# Side-chain changes in a minibinder against YebR

The binder covers a mostly helical patch, with adjoining loops, near the N-terminus of YebR, a free methionine-(R)-sulfoxide reductase from Bacillota. All structures and changes in binding described here are predictions, and none has been measured.

Target sequence: MNEILIEQCKYLVDETLPNIANISNLIALLFHEMENINWLGFYICDEKNQECTLGPFQGKVACTRIPYRKGVVGTCAKTQETQRIEDVHKFAGHIACDCASNSEICIPLKKDGKLVAILDIDSFEFNNFSIEDQAILEKICEFFIPLF

Starting design, an 80-residue minibinder: MSEARKRFVKKSLKVLDDLIKKLPKDDETGKEIAKAAEGLKKYIKENAETYDIHEVEQAVLDLLSALRKLNKKRKEEANQ

This is the structural model for those sequences.
């Protein structure tokens, strides 16, 4: 992955479109341009109820509700820190609802200091996401934050 | 021409210019991408009132994808 993916996202975003249109197109762009991934989407975070709900995505049917602290997504929600997991099967608190995934990255989206959503990306390869990939994806999340 | 179309033309031409600047001049794939980008710029300018916005948008994204893949390949070759 390299910084040209950021330029693709910047080109595709159209400020005259509804937020849902931009989110949908960006997700489709990322899902088809990134390598070795089998799921990419967002979970909507509810700090009051300490629960994430499935948002827009590409991939197979996914978990609809994820409590904070459960799985990689729930851990990302609780810590509000990026979770870059080389092997999901070695992750403490592992949830078995996604059998095809071997590595995963979860990036928190914070708006005005508040957690609003989590970008969640799964790969069928181990160790698919490098520290450089994380940096690029975190920059891409800046396009998504105003849309939530 | 509508304001939305004018904005799209300006955005697309700028992205294509920036893309051409980033291409390696000593690479045959880079030269092919540059030729396609110059051709697309000419097409947009000559057909500014009539081109299909979706087709142009997809063409620009495809050229960016080609540059992204070229940069990945060249980085991998440099690490060998």
């Amino acid at each position: 992955m390299n910084e040209i993916l950021i330029e693709q996202c910047k080109y595709l975003v159209d400020e005259t479109l509804p937020n849902i249109a931009n989110i949908s197109n960006l997700i489709a762009l990322l899902f088809h341009e990134m390598e070795n991934i089998n799921w990419l989407g967002f979970y909507i975070c509810d700090e009051k109820n300490q629960e994430c709900t499935l948002g827009p995505f590409q991939g197979k049917v996914a978990c609809t509700r994820i409590p904070y602290r459960k799985g990689v997504v729930g851990t990302c929600a609780k810590t509000q820190e990026t979770q870059r997991i080389e092997d999901v099967h070695k992750f403490a608190g592992h949830i078995a609802c996604d059998c095809a995934s071997n590595s995963e990255i979860c990036i928190p989206l914070k708006k005005d200091g508040k957690l609003v959503a989590i970008l969640d990306i799964d790969s069928f390869e181990f160790n698919n996401f490098s520290i450089e990939d994380q940096a690029i994806l975190e920059k891409i999340c800046e396009f998504f934050i105003p849309l939530f | 021409m509508s304001e939305a179309r004018k904005r799209f033309v300006k955005k697309s031409l700028k992205v294509l210019d920036d893309l051409i600047k980033k291409l390696p001049k000593d690479d045959e794939t880079g030269k092919e991408i540059a030729k396609a980008a110059e051709g697309l710029k000419k097409y947009i300018k000559e057909n500014a009132e009539t081109y299909d916005i979706h087709e142009v948008e997809q063409a620009v994204l495809d050229l960016l994808s080609a540059l992204r893949k070229l940069n990945k390949k060249r980085k991998e070759e440099a690490n060998q």

Initially, binder helices 1 and 3 meet around target Tyr11. Helix 3 continues across target Gln8 and Ile4 and forms salt bridges with target Glu33 and Glu35.

## The contact face of helix 3

In the first trial, L61F renders the binder far less potent in predicted binding. Binder Leu61 lies against target Gln8 and Tyr11, and the variant cannot be placed reliably on the target. The rigid, larger ring may not fit the leucine's space.

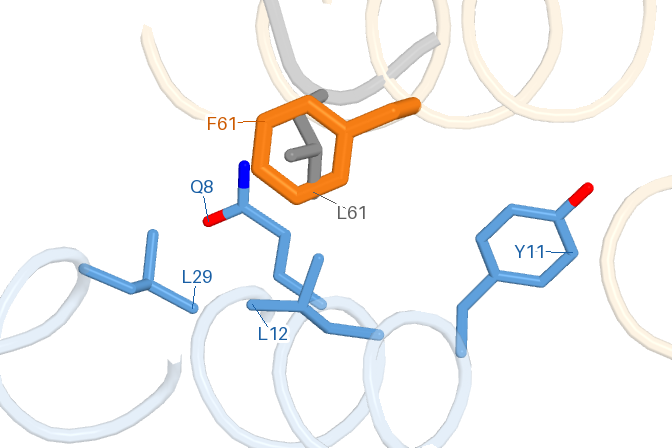
L61F beside target Gln8, Tyr11 and Leu12, with the old side chain gray, the new one orange and target residues blue. In every panel, a dashed line is a polar contact in that particular model; the text goes by what most predictions agree on, which may be fewer bonds.

Given V56R, the model expects diminished binding. Both valine and arginine at this helix 3 position only graze target Tyr11, so the contacts do not explain the loss.

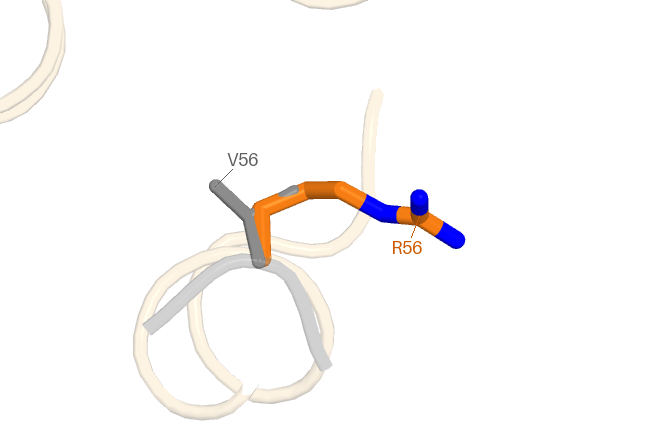
V56R, with no target residue near enough to be drawn.

After V56L+V60E+R68S, the binder is predicted to bind much more loosely, and no dependable complex emerges. Originally, binder Val60 rests on target Tyr11, while Arg68 lies across target Ile4 and Leu5 and pairs with Glu33. Burying a carboxylate against the tyrosine could be costly, but the mutations' effects cannot be separated.

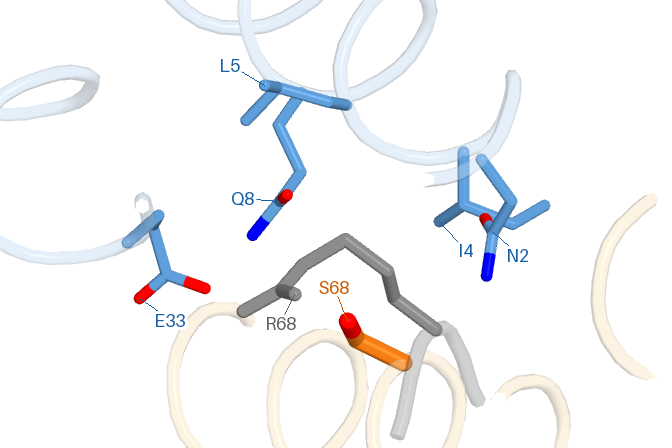
R68S, overlaid on the earlier design's pose, with target Ile4, Leu5 and Glu33.

S65Y makes the binder a much weaker partner in the prediction. Binder Ser65 hydrogen-bonds to target Glu33, and the variant has no well-defined placement. Tyrosine keeps a hydroxyl but carries it on a bulky ring, probably too far out to preserve that bond.

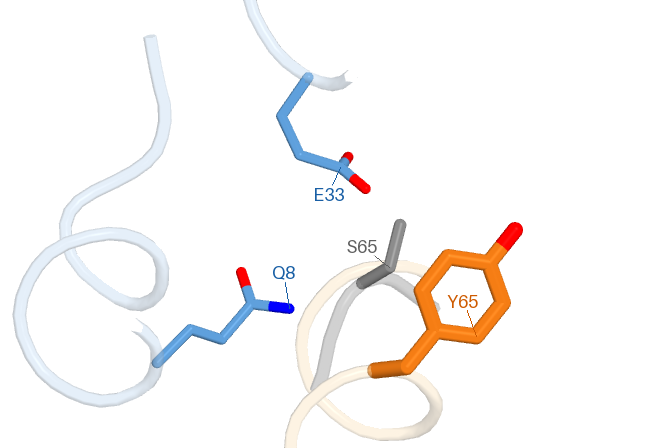
S65Y with target Gln8 and Glu33.

With L67S, binding is expected to weaken. Binder Leu67 sits against target Ile4, which serine scarcely reaches. A new hydrogen bond from binder Asn71 to target Asn2 apparently does not repay the lost hydrophobic contact.

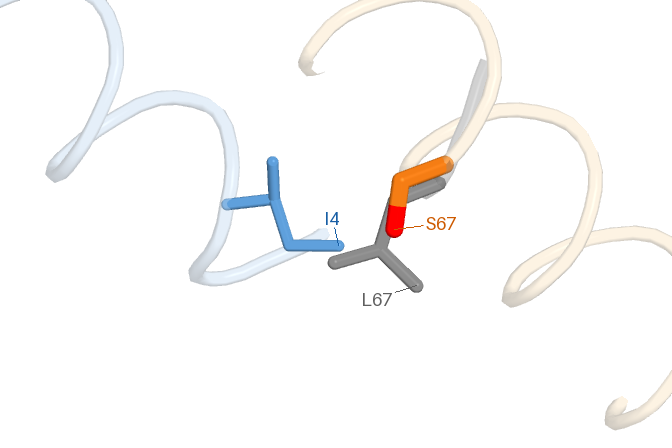
L67S with target Ile4.

After F8L+L61F+R68M, computed binding is far looser. The mutations alter binder Phe8, on helix 1 at the edge of target Tyr11, and remove the charge that pairs with target Glu33. The new contacts are uncertain, and L61F, already damaging alone, may be enough to explain the result.

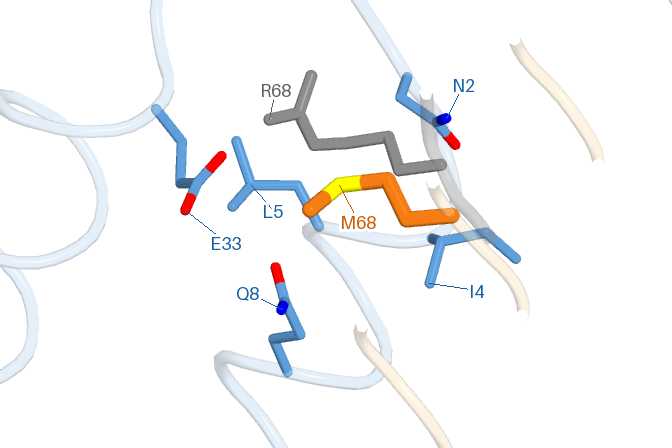
R68M with target Ile4, Leu5 and Glu33.

R68L lowers the binder's predicted potency. Leucine contacts target Asn2, Ile4 and Leu5 but loses the salt bridge and hydrogen bond to Glu33, along with the backbone hydrogen bond to Asn2. These polar losses may outweigh two gains on helix 1, where binder Phe8 settles onto target Tyr11 and binder Lys11 bonds to the backbone of target Val13.

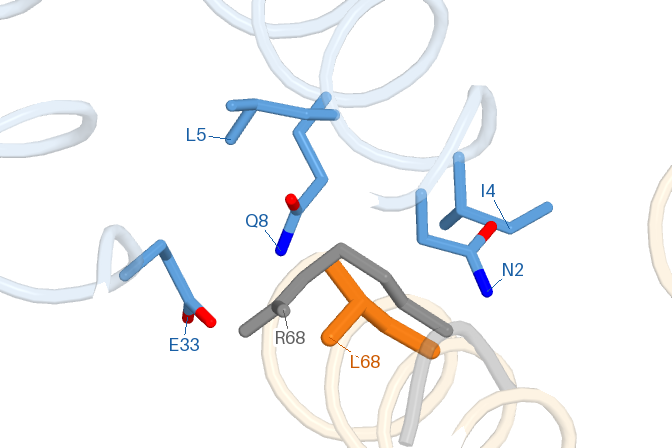
R68L with target Asn2, Ile4, Leu5 and Glu33.

## The center of the interface and its margins

Given K22A+E57Q+K73E, the model expects essentially unaltered binding. Binder Gln57 keeps the contact with target Tyr11 and adds Leu12, and binder Phe8 and Lys11 make the same gains as in the previous trial. Binder Ala22 gives up the lysine's faint contact with target Ile4 and Glu7, while position 73 stays off the target. These effects may be small or may cancel.

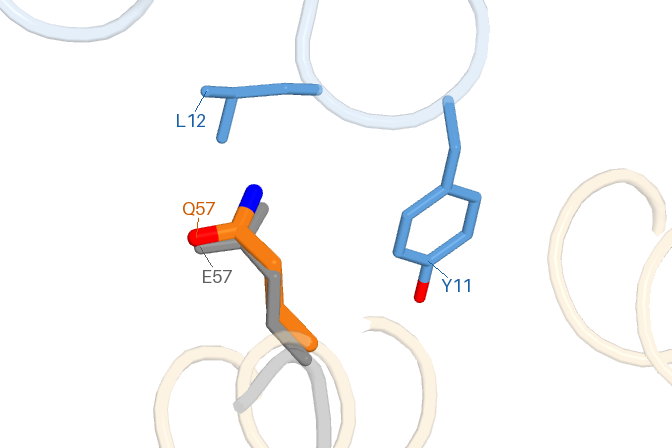
E57Q with target Tyr11 and Leu12.

After L64V, the binder is expected to hold far more loosely, with no trustworthy bound arrangement. Binder Leu64 nestles against target Ile4 and Gln8. Valine is also hydrophobic, but it is shorter and less suited to a helix, and either difference could matter.

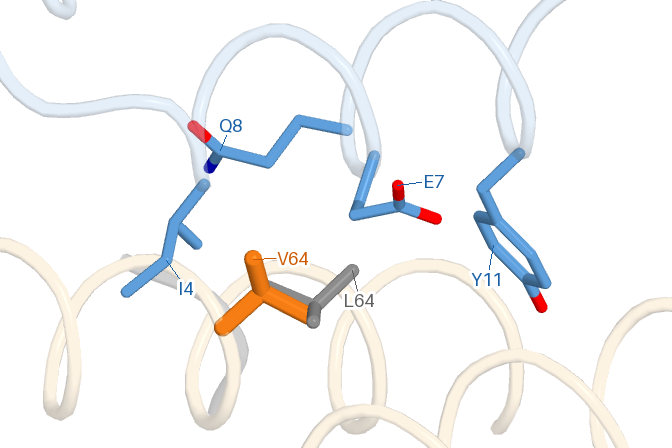
L64V with target Ile4, Glu7, Gln8 and Tyr11.

V60L+L61A+R68K renders the modelled binder much less potent. It enlarges one side chain on target Tyr11, truncates another and shortens the cation facing target Glu33. Disrupted packing is plausible, but the variant's position is unresolved and no single mutation can be blamed.

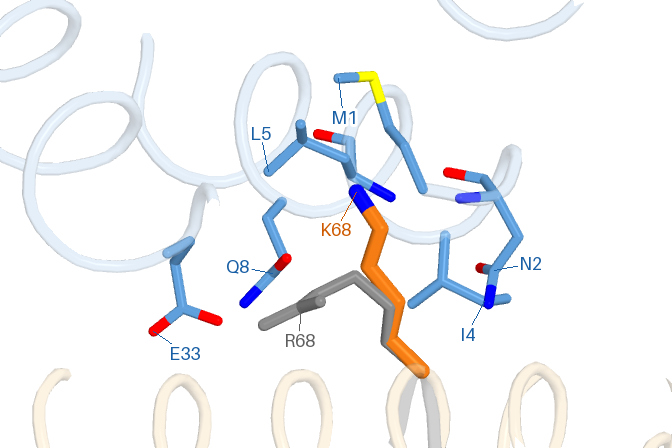
R68K, overlaid on the earlier design's pose, with target Ile4, Leu5 and Glu33.

With F8L+L61F+L67F, expected binding falls sharply. The replaced residues face target Tyr11, Gln8 and Ile4, and their successors cannot be located reliably. Every variant carrying L61F shares this result, consistent with limited room at binder position 61.

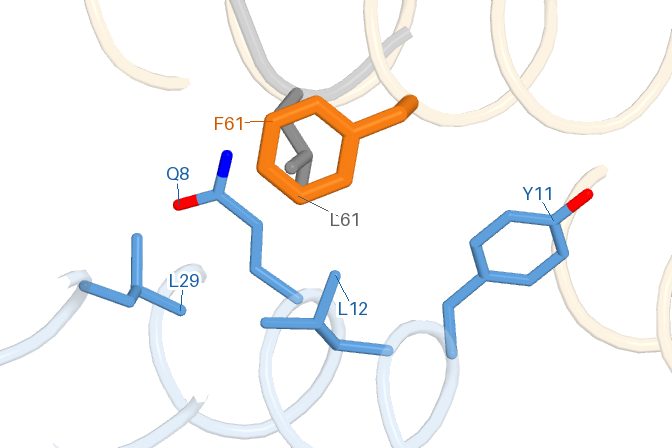
L61F with target Gln8, Tyr11, Leu12 and Leu29.

After V15T+G30A+E57Q, predicted binding is tighter, and this variant replaces the starting sequence as the best design so far. Binder Thr15 and Gln57 preserve their predecessors' contacts with target Tyr11, while binder Lys11 gains hydrogen bonds to the backbone of target Lys10 and Val13. Binder Ala30 makes no lasting target contact but may stabilize helix 2, since alanine favors a helix more than glycine does. The credit cannot be divided among the three.

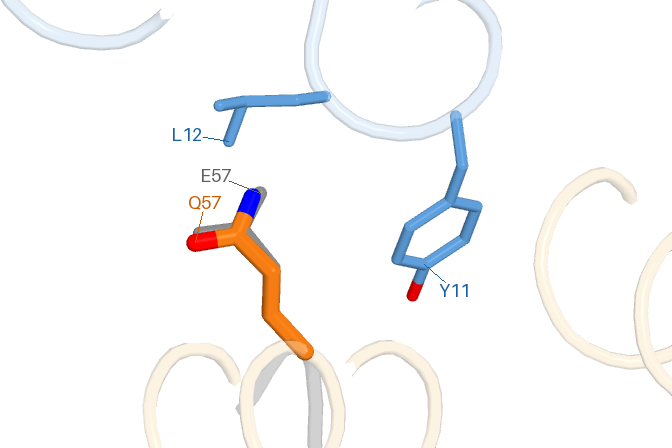
E57Q beside target Tyr11 and Leu12.

On this new background, Y43F leaves the binder neither more nor less potent in the prediction. Neither ring at this helix 2 position engages the target, so the hydroxyl appears dispensable. The mutation is not kept.

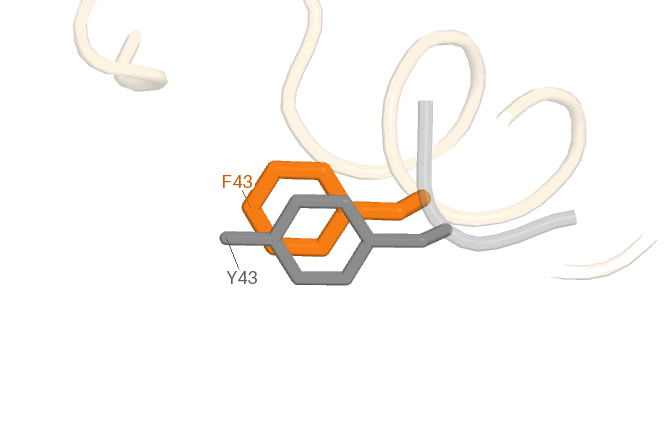
Y43F, with no target residue within drawing range.

## The end of helix 3 beside target Ile4

Given N71Q, the model expects about the same binding. Binder Asn71 only brushes target Asn2 and Ile4. The longer glutamine reaches Ile4 more fully, but a polar amide probably gains little against a hydrocarbon side chain.

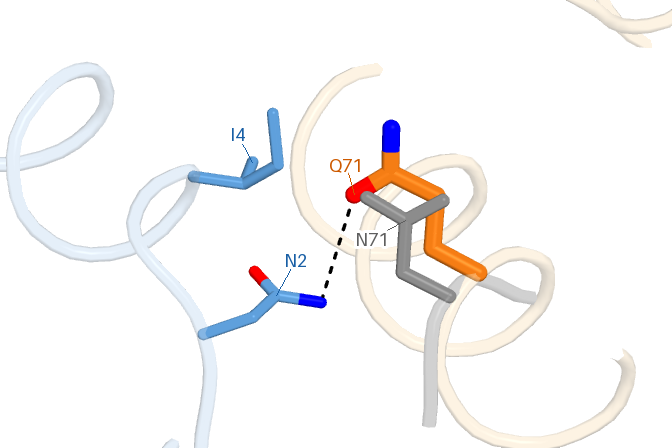
N71Q with target Asn2 and Ile4.

After N71L, binding is predicted to be tighter, and the mutation joins the best design so far. Leucine lies against target Ile4, as glutamine does. The comparison suggests that the benefit comes from covering the isoleucine with a nonpolar surface, although leucine's preference for helices may also help.

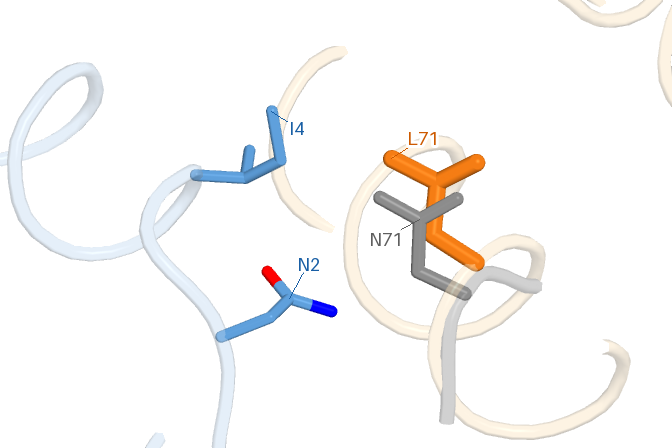
N71L with target Asn2 and Ile4.

## Polar contacts around target Tyr11 and Glu33

Q57N leaves predicted potency about where it is, and glutamine is retained. Asparagine stays against target Tyr11 and adds a hydrogen bond to it. However, binder Phe8 and Ser12, which by now both press on that ring, lose this packing, possibly offsetting the gain.

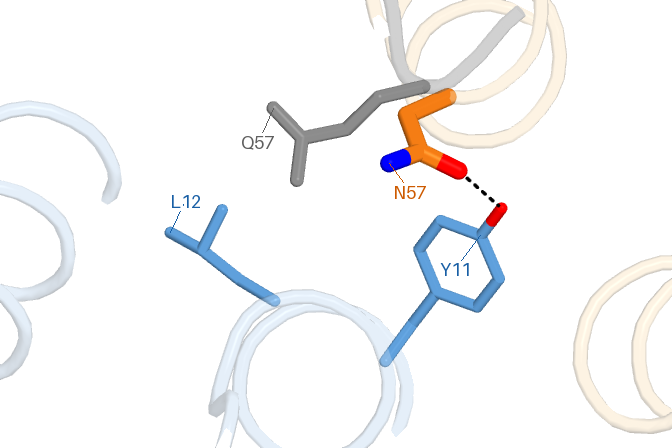
Q57N with target Tyr11 and Leu12.

With R68S, binding is expected to stay roughly unchanged, and arginine remains in place. Serine loses the contacts with target Leu5, Gln8 and Glu33, but keeps contact with Ile4 and the backbone hydrogen bond to Asn2, and adds another bond to Asn2. The salt bridge therefore seems nonessential here. The contrast with R68L may reflect those Asn2 bonds or the mutations acquired since.

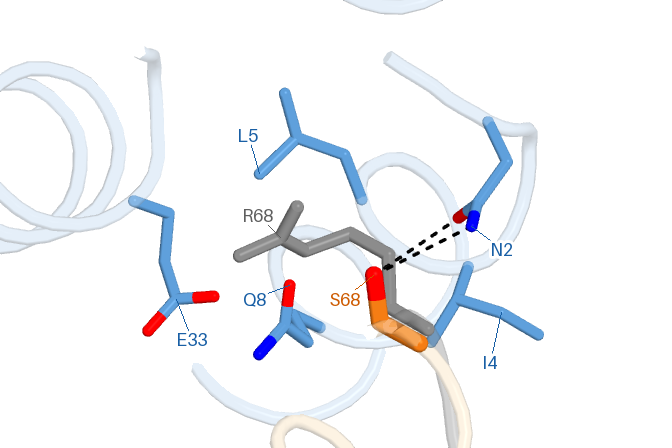
R68S with target Asn2, Ile4, Leu5, Gln8 and Glu33.

After F8H, the binder is predicted to bind more tightly, and the mutation is kept. Histidine replaces the phenylalanine's nonpolar contact with a hydrogen bond to target Tyr11, and binder Gln57 gains contact with target Leu12. A smaller ring with polar nitrogens may suit a partner that is itself both aromatic and polar.

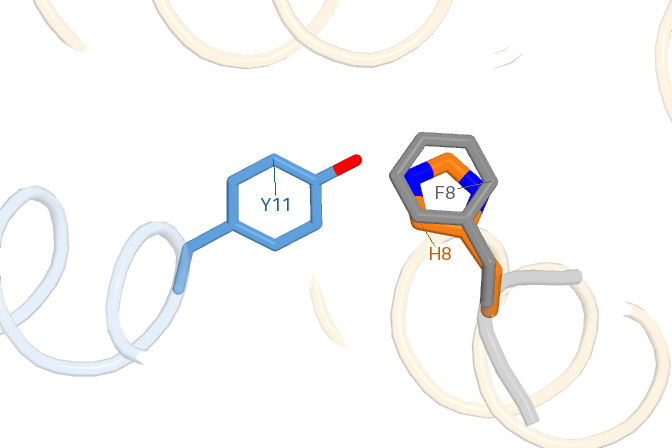
F8H with target Tyr11.

## The whole interface

The best design overall carries F8H+V15T+G30A+E57Q+N71L. It is predicted to bind far better than the starting design, and its interface is modelled with confidence.

Final sequence: MSEARKRHVKKSLKTLDDLIKKLPKDDETAKEIAKAAEGLKKYIKENAETYDIHEVQQAVLDLLSALRKLLKKRKEEANQ

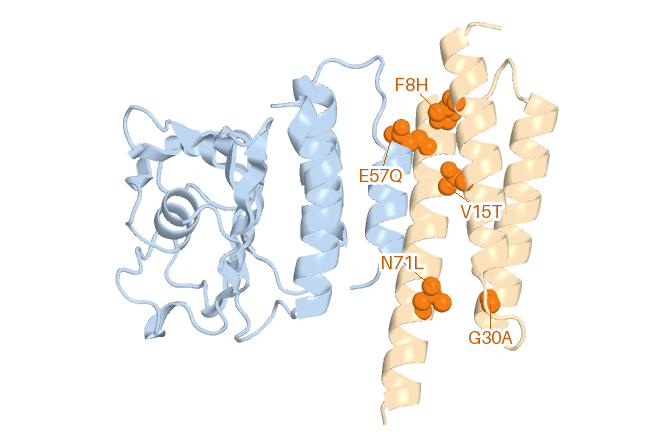
The final complex, with the target pale blue, the binder pale orange and side chains that differ from the start as orange spheres.

The predictions favor a binder that surrounds target Tyr11 with both packing and hydrogen bonds. Binder Thr15, Gln57, Val60 and Leu61 supply packing, His8 and Ser12 bond to the tyrosine, and Lys11 bonds to the target backbone there. Target Ile4 is best served by aliphatic cover, from leucines at binder positions 64, 67 and 71.

At the acidic edge, the favored design keeps a small Ser65 beside target Glu33, and Lys72, never varied, beside target Glu35. Binder position 68 accepts arginine or, in the later background, serine, both of which hydrogen-bond to the target. The predictions argue against aromatic bulk at binder positions 61 and 65, shorter side chains at 64 and 67, leucine at 68 and arginine at 56.